Side-chain substitutions in a minibinder against an archaeal HTH asnC-type domain-containing protein

The target was an HTH asnC-type domain-containing protein from Archaea.

Target sequence: MIAALQRDASLSYKQVAEKLGMNESTVRKRIVSLKRRRIIRRFTVDVDAEKLGIKTRAFLGVDAEPSRILDVGRQLAEMTECRFVFNVAGHHDFWAIVWAKDREALSGIIQRISAIEGVTSVNPSILAERLK

Starting minibinder: SLSPDEILMRKYASKLSDAFLEAVKKGDVEGFKKFFRKLIEEYKGDYIDILYELFRELLEIFEAQ

Backbone model:
Amino acid sequence: MIAALQRDASLSYKQVAEKLGMNESTVRKRIVSLKRRRIIRRFTVDVDAEKLGIKTRAFLGVDAEPSRILDVGRQLAEMTECRFVFNVAGHHDFWAIVWAKDREALSGIIQRISAIEGVTSVNPSILAERLK
Amino acid sequence: SLSPDEILMRKYASKLSDAFLEAVKKGDVEGFKKFFRKLIEEYKGDYIDILYELFRELLEIFEAQ
């Protein structure tokens, strides 16, 4: 939803709803909910991946020593390449969504994450390359 | 310590991430979108914008497969 608004500011709520398969009134209510103006502005400024030359995205599982979990989480959140980082219980300690210009840059980012003190593994769960 | 709303948000983010992994395994982007619609209808917390942001990021990865 929000990404569609960022790609074309002229899109109506109807067009966004059709893109996501949602009811238009539901989309409108959700967009105008808490902090709408900040969210739209943030995504417009922060999410133009095509203008930044981002061609590769990855969904990474990151595991860390229990005593290092908070420090690892903080360091992941400080990496500008980590667009979304959250702590989970289950498959991994963290899921991270990473943007990279190409596969070589992604490999470098994974190496940097692996080098964080306390990180025990980095598992690229899904790698996606966009050629458009 | 996490607030009750933060705990709820993380529970739903986990559900969304799990649904994403299953949907990619099946190649079922429409099922993933349907799951998100149901999930967001059930969500009553204060972090709805974070769940939309997570969904958008996961969908971009899915559609670039």

Every structure described here, and every gain or loss, was estimated by computation rather than measured.

The first mutant carried L54I, R56K and E57T in binder helix 3 and ranked far lower than the starting design. Leu54 had rested against target Phe84 and Phe86, while Glu57 had touched target Ile97 and hydrogen-bonded to Trp99. Arg56 had no regular partner. The mutant could not be placed reliably on the target. Isoleucine and threonine both branch near the backbone and may have fitted these sites poorly.

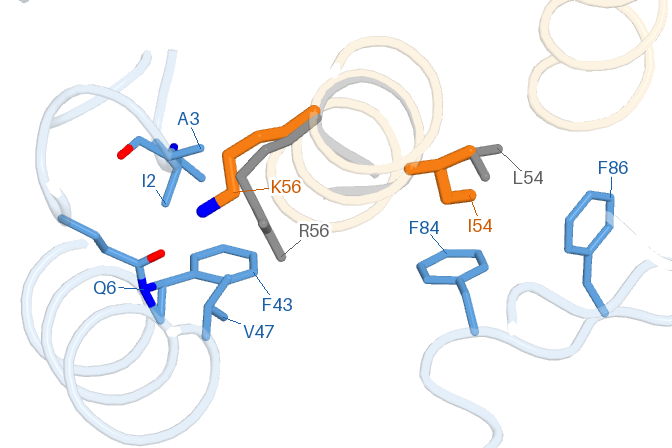
R56K and L54I are overlaid on the earlier pose near target Phe43, Phe84 and Phe86, with old side chains gray, new ones orange and target residues blue. Throughout, dashed lines are the polar contacts of just the one model drawn; the text counts only contacts that most of the models share.

R10I in helix 1 and I40M in helix 2 were together predicted to be harmful. Binder Arg10 had only grazed target Asn87, and Ile40 had made no lasting contact, yet the mutant had no dependable binding mode. The contacts did not explain this loss.

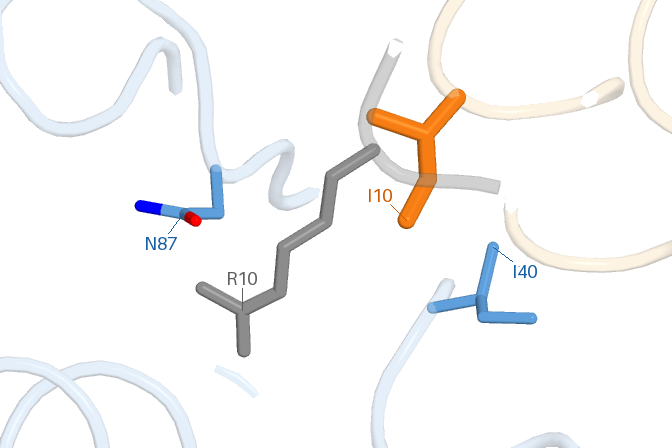
R10I is shown with target Ile40 and Asn87.

With Y52E and L54F in helix 3, the design ranked higher. Neither side chain at position 52 engaged the target consistently. Phe54 kept leucine's contacts with target Phe84 and Phe86 and also reached Phe59 and Ile97. The binder shifted, bringing its Met9 against target Phe86. The larger ring probably covered this hydrophobic patch more fully, although it was not tested alone. Both substitutions were carried forward.

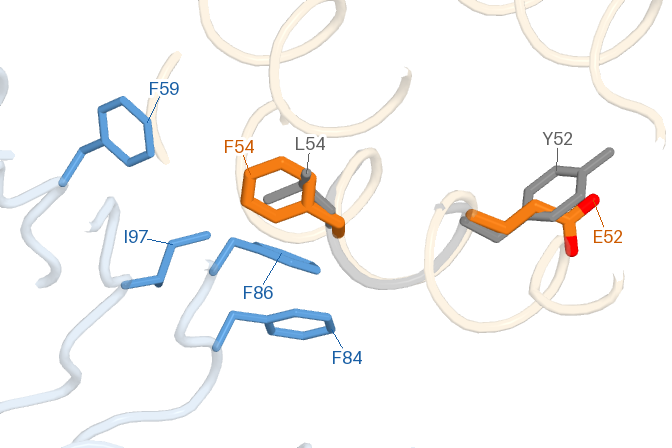
L54F and Y52E are shown with target Phe59, Phe84, Phe86 and Ile97, with the old binder overlaid on the new pose.

The mutant combining F20L in helix 1 with E57D ranked lower than the best design so far. Leu20 still met target Phe59 and Ile126. Binder Glu57 had touched target Phe84, Ile97 and Trp99, but the shorter aspartate kept only Phe84, exchanging the Trp99 hydrogen bond for a salt bridge to target Arg83. As the binder moved, its Ser17 and Ile50 gained contacts, while Phe54 left target Phe59. The new interactions apparently did not repay what was lost.

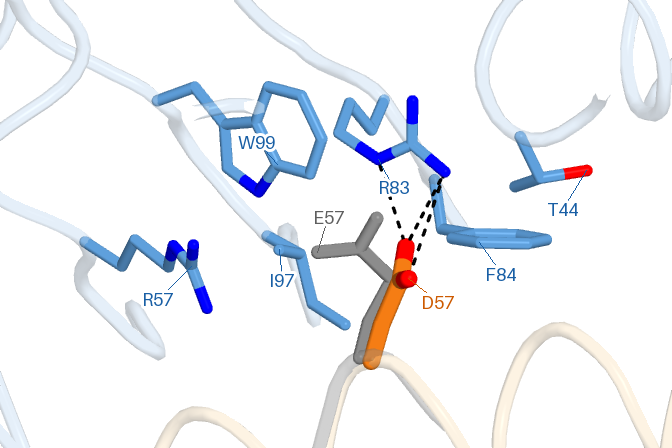
E57D is shown with target Arg57, Arg83, Phe84, Ile97 and Trp99.

R10T, together with I50F and E53L in helix 3, was predicted to be harmful. In the best design so far, binder Arg10 hydrogen-bonded to target Asn87, which threonine hardly reached. Phe50 and Leu53 both lay against target Phe43 and Phe84, but in the shifted pose binder positions 9 and 50 lost target Phe86. The added hydrophobic surface may have drawn the binder into a less favorable position.

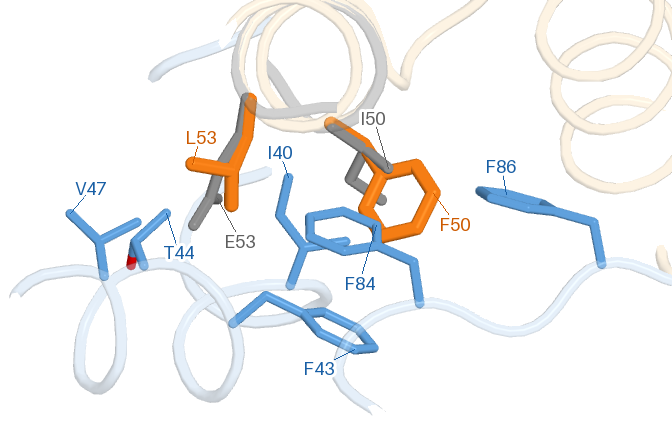
E53L and I50F are shown near target Ile40, Phe43, Phe84 and Phe86, with the old binder overlaid on the new pose.

E41D in helix 2, with R56D and E60I in helix 3, was predicted to be helpful. Binder positions 41 and 56 had no persistent contacts before or after. Glu60 had formed salt bridges with target Arg57 and Arg130, whereas Ile60 simply leaned on that Arg57. The pose changed, and binder Glu57 now paired with target Arg57. Isoleucine may have suited the arginine's hydrocarbon stem, and Asp56 the positive charges nearby, but their contributions could not be separated. All three substitutions were kept.

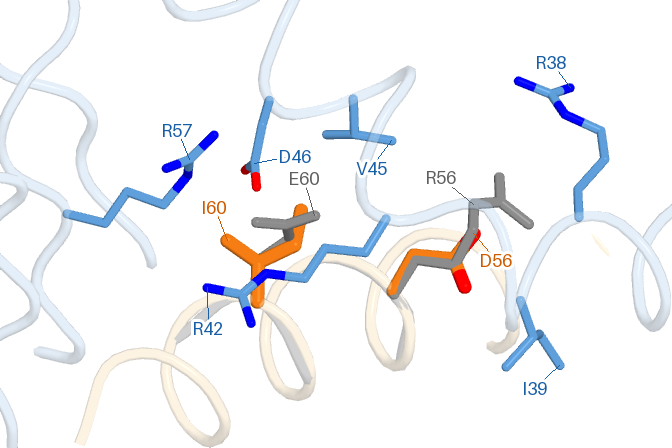
E60I and R56D are shown near target Arg38, Arg42 and Arg57, with the old binder overlaid on the new pose.

The combination of I40Q, D49E and E57T ranked far lower. No credible complex emerged. Of the replaced binder residues, only Glu57 had held the target steadily, through its salt bridge, its hydrogen bond to Trp99 and its packing with Phe84 and Ile97. Threonine is shorter and uncharged, which made E57T the likeliest cause.

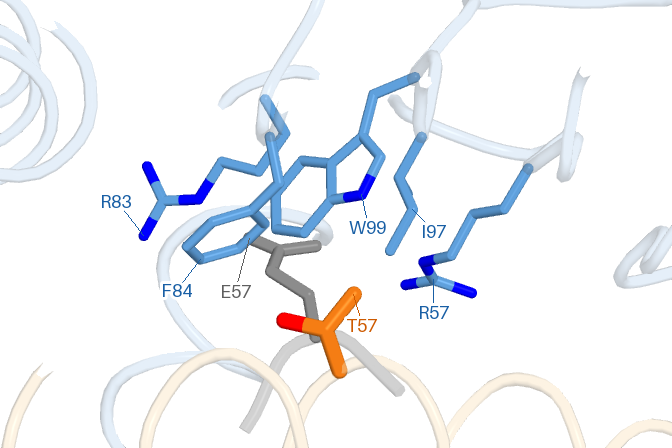
E57T is shown with target Arg57, Phe84, Ile97 and Trp99.

Pairing R10N with I61M in helix 3 gave a mutant that ranked far higher. Asn10 retained arginine's hydrogen bond to the backbone of target Asn87, though not the one to its side chain. Met61 preserved isoleucine's contacts with target Arg57, Ile97, Ile126 and Ala128 and added Ala58 and Phe59. Binder Ser17 also settled against target Phe59 as the pose adjusted. Long, flexible methionine plausibly followed the target's strands more closely, but the gain belonged to the pair, and both joined the best design so far.

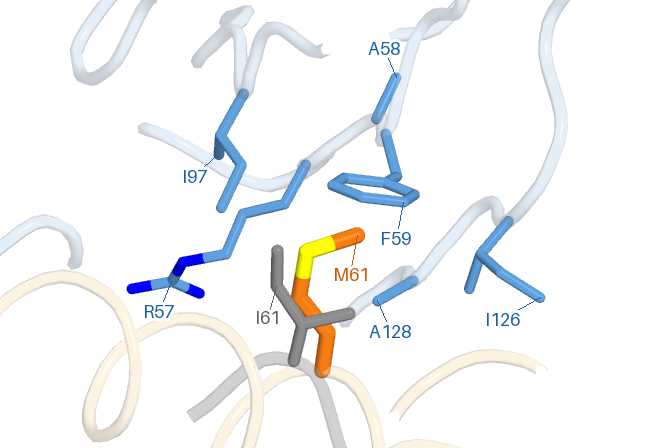
I61M is shown with target Arg57, Ala58, Phe59, Ile97, Ile126 and Ala128.

F20W and L21R, neighbors in helix 1, were predicted to be very harmful. Both original residues had covered target Phe59 and Ile126, and Leu21 had also met target Trp95. The mutant's placement was uncertain. A bulkier ring may have crowded this patch, and burying arginine's charge there would probably have been costly.

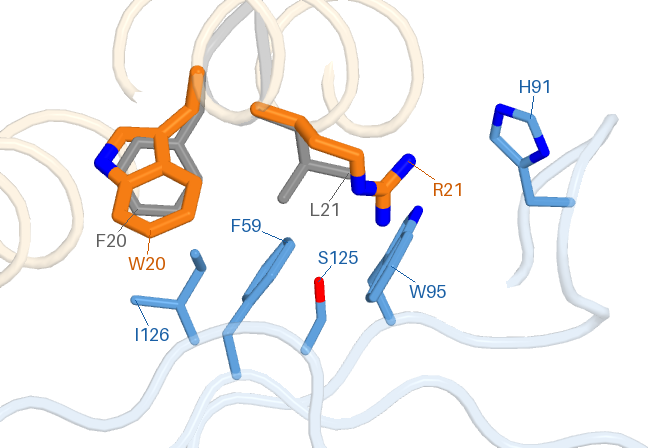
L21R and F20W are overlaid on the earlier pose near target Phe59, Trp95 and Ile126.

With M9Y and L21K, both in helix 1, the design ranked far lower. Lys21 kept leucine's partners, but Tyr9 left target Phe86 and only brushed target Leu5. In the altered pose, binder Ser14 lost its hydrogen bond to the backbone of target Ala89, while Ser17 and Phe20 parted from target Trp95 and Phe59, respectively. Touching the same residues need not mean suiting them, and either lysine's charge or tyrosine's bulk could have displaced the helix.

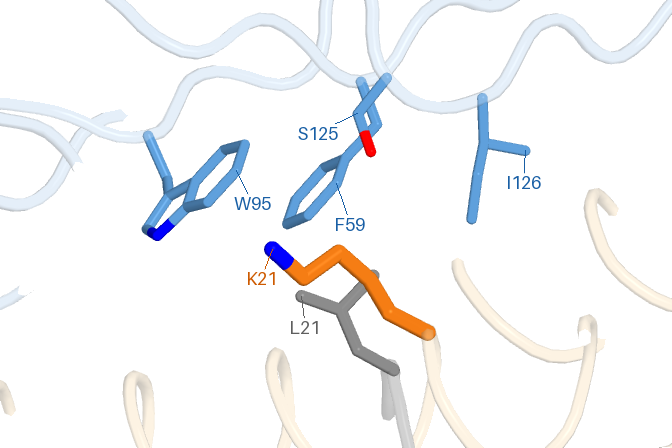
L21K is shown with target Phe59, Trp95, Ser125 and Ile126.

The substitutions N10M, E53A and D56P were predicted to be strongly harmful. Binder Asn10 had hydrogen-bonded to target Asn87, and Glu53 and Asp56 had touched target Phe84 and Arg42, respectively. No trustworthy pose remained. Methionine lacks asparagine's amide, alanine offers little packing surface, and proline tends to break a helix, so any of them could have contributed.

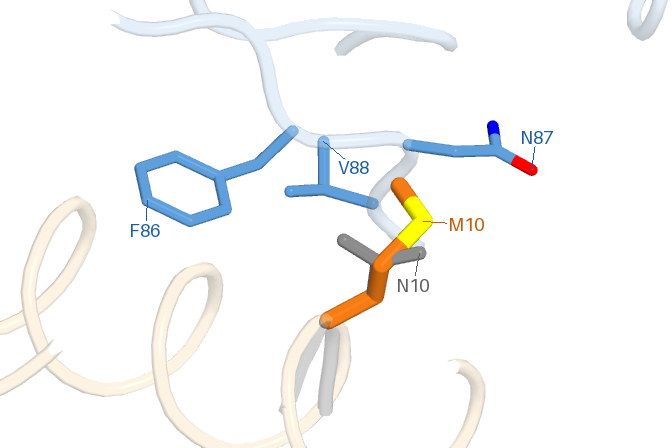
N10M is overlaid on the earlier pose near target Phe86, Asn87 and Val88.

The mutant with D18T in helix 1 and M61R ranked far lower. Its position on the target was unresolved. Binder Asp18 had only skimmed target His91, whereas Met61 had lain in a largely nonpolar site. M61R was the stronger suspect, since it would have put a positive charge there, beside target Arg57.

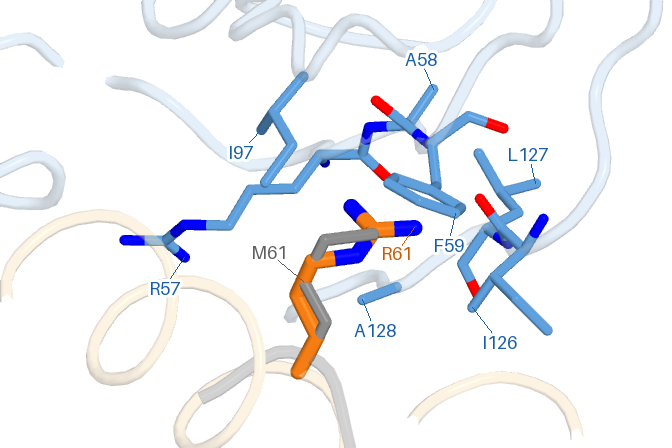
M61R is overlaid on the earlier pose near target Arg57, Phe59, Ile97 and Ile126.

Introducing L58D and M61L in helix 3 was predicted to be very harmful. The prediction gave no convincing complex. Binder Leu58 had sat against target Phe59 and Ile97, which offer nothing to balance a buried carboxylate. Leu61 remained hydrophobic but may have lacked methionine's reach; its separate effect was unknown.

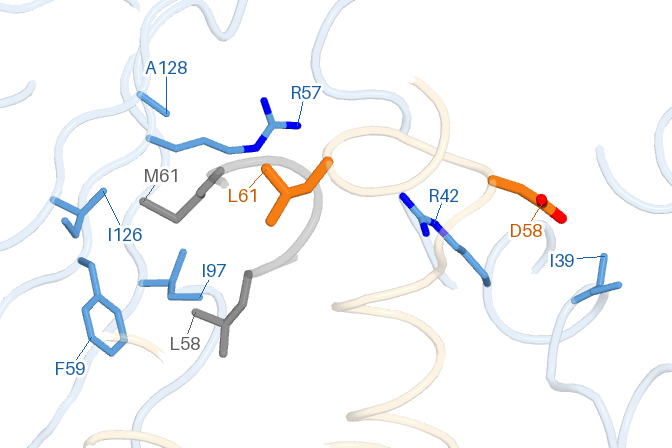
M61L and L58D are overlaid on the earlier pose near target Arg57, Phe59, Ile97 and Ile126.

With I50Y, E53Y and E57Y along helix 3, the mutant ranked far lower. Binder Ile50 and Glu53 had contacted target Phe86 and Phe84, respectively, and Glu57 had made polar links to target Arg57 and Trp99. No reliable arrangement was found. Even against an aromatic surface, the tyrosines may have been too bulky, and none could replace glutamate's charge.

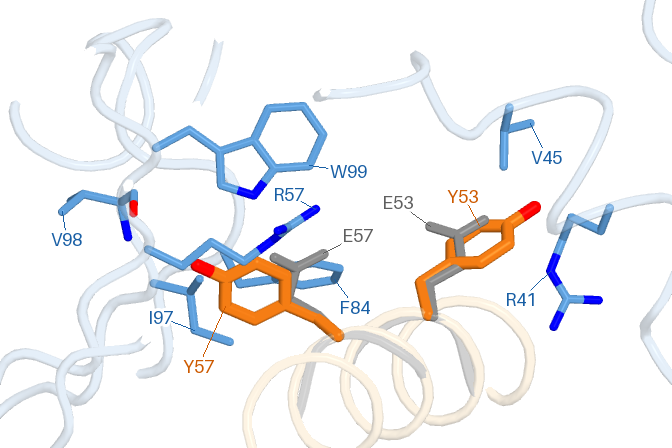
E57Y and E53Y are overlaid on the earlier pose near target Arg57, Phe84, Ile97 and Trp99.

L21A, I50T and M61W were together predicted to be highly harmful. All three replaced hydrophobic contact residues, and the mutant could not be positioned with confidence. Alanine and threonine probably left target Trp95 and Phe86 less well covered, while rigid tryptophan may have overfilled the site that had accepted binder Met61.

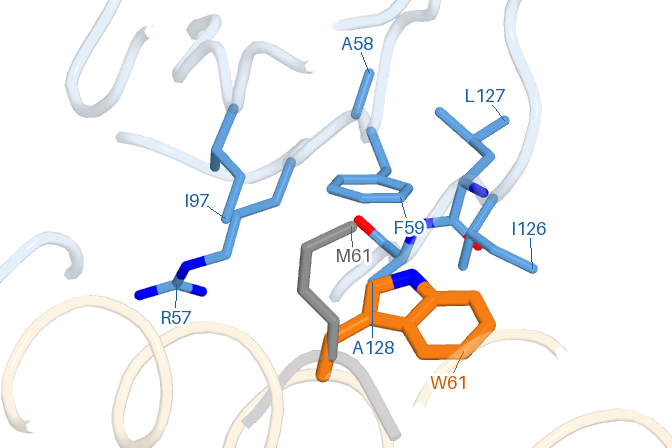
M61W is overlaid on the earlier pose near target Arg57, Phe59, Ile97 and Ile126.

The mutant carrying L21N and F54L ranked far lower. It had no well-defined binding mode. Asparagine made position 21 polar where leucine had faced target Phe59, Trp95 and Ile126, and F54L removed the ring spanning target Phe59, Phe84, Phe86 and Ile97. The starting design had formed an interface with Leu54, so that reversal alone seemed an incomplete explanation.

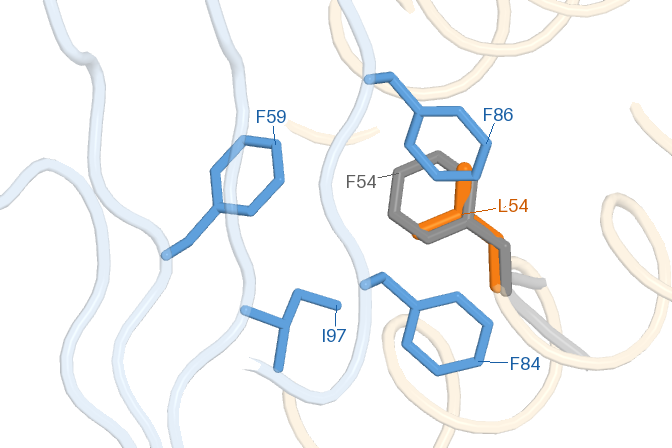
F54L is overlaid on the earlier pose near target Phe59, Phe84, Phe86 and Ile97.

The best design overall came from the R10N and I61M mutant, which also carried E41D, Y52E, L54F, R56D and E60I. It ranked far higher than the start, and its interface was predicted with confidence.

Final sequence: SLSPDEILMNKYASKLSDAFLEAVKKGDVEGFKKFFRKLIDEYKGDYIDILEEFFDELLIMFEAQ

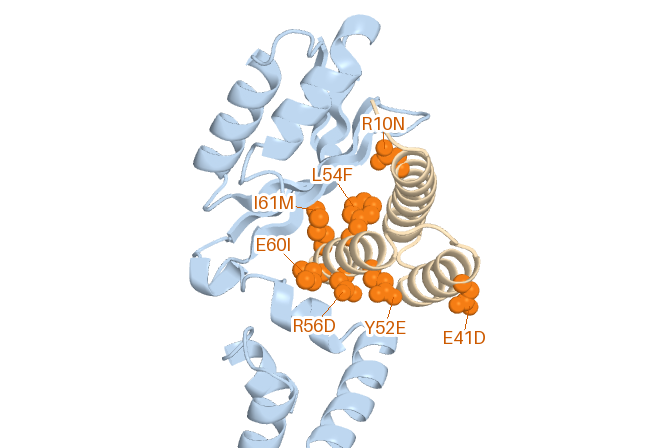
The final complex is shown with the target pale blue, the binder pale orange and the side chains that differ from the start as orange spheres.

The predictions favored a binder that laid helices 1 and 3 across the target's hydrophobic strands, covering Phe59, Phe84, Phe86, Trp95, Ile97 and Ile126. On the binder, this meant an aromatic Phe54, a flexible Met61, and nonpolar side chains as found at Met9, Phe20, Leu21, Ile50 and Leu58. Around that core, they favored a glutamate at 57, long enough to reach target Trp99 and Arg57, and a hydrogen-bond donor at 10 for target Asn87. In the final model, binder Ile60 lay against target Arg42 and Arg57, and Glu52 formed salt bridges with target Arg38 and Arg41.

The predictions disfavored mutants with charge at binder positions 21, 58 or 61, a small or polar residue at 21, a replacement for Glu57, bulkier aromatics at 9, 20, 50 or 61, or proline within helix 3. Because substitutions always came in groups, each of these single-position preferences remained an inference.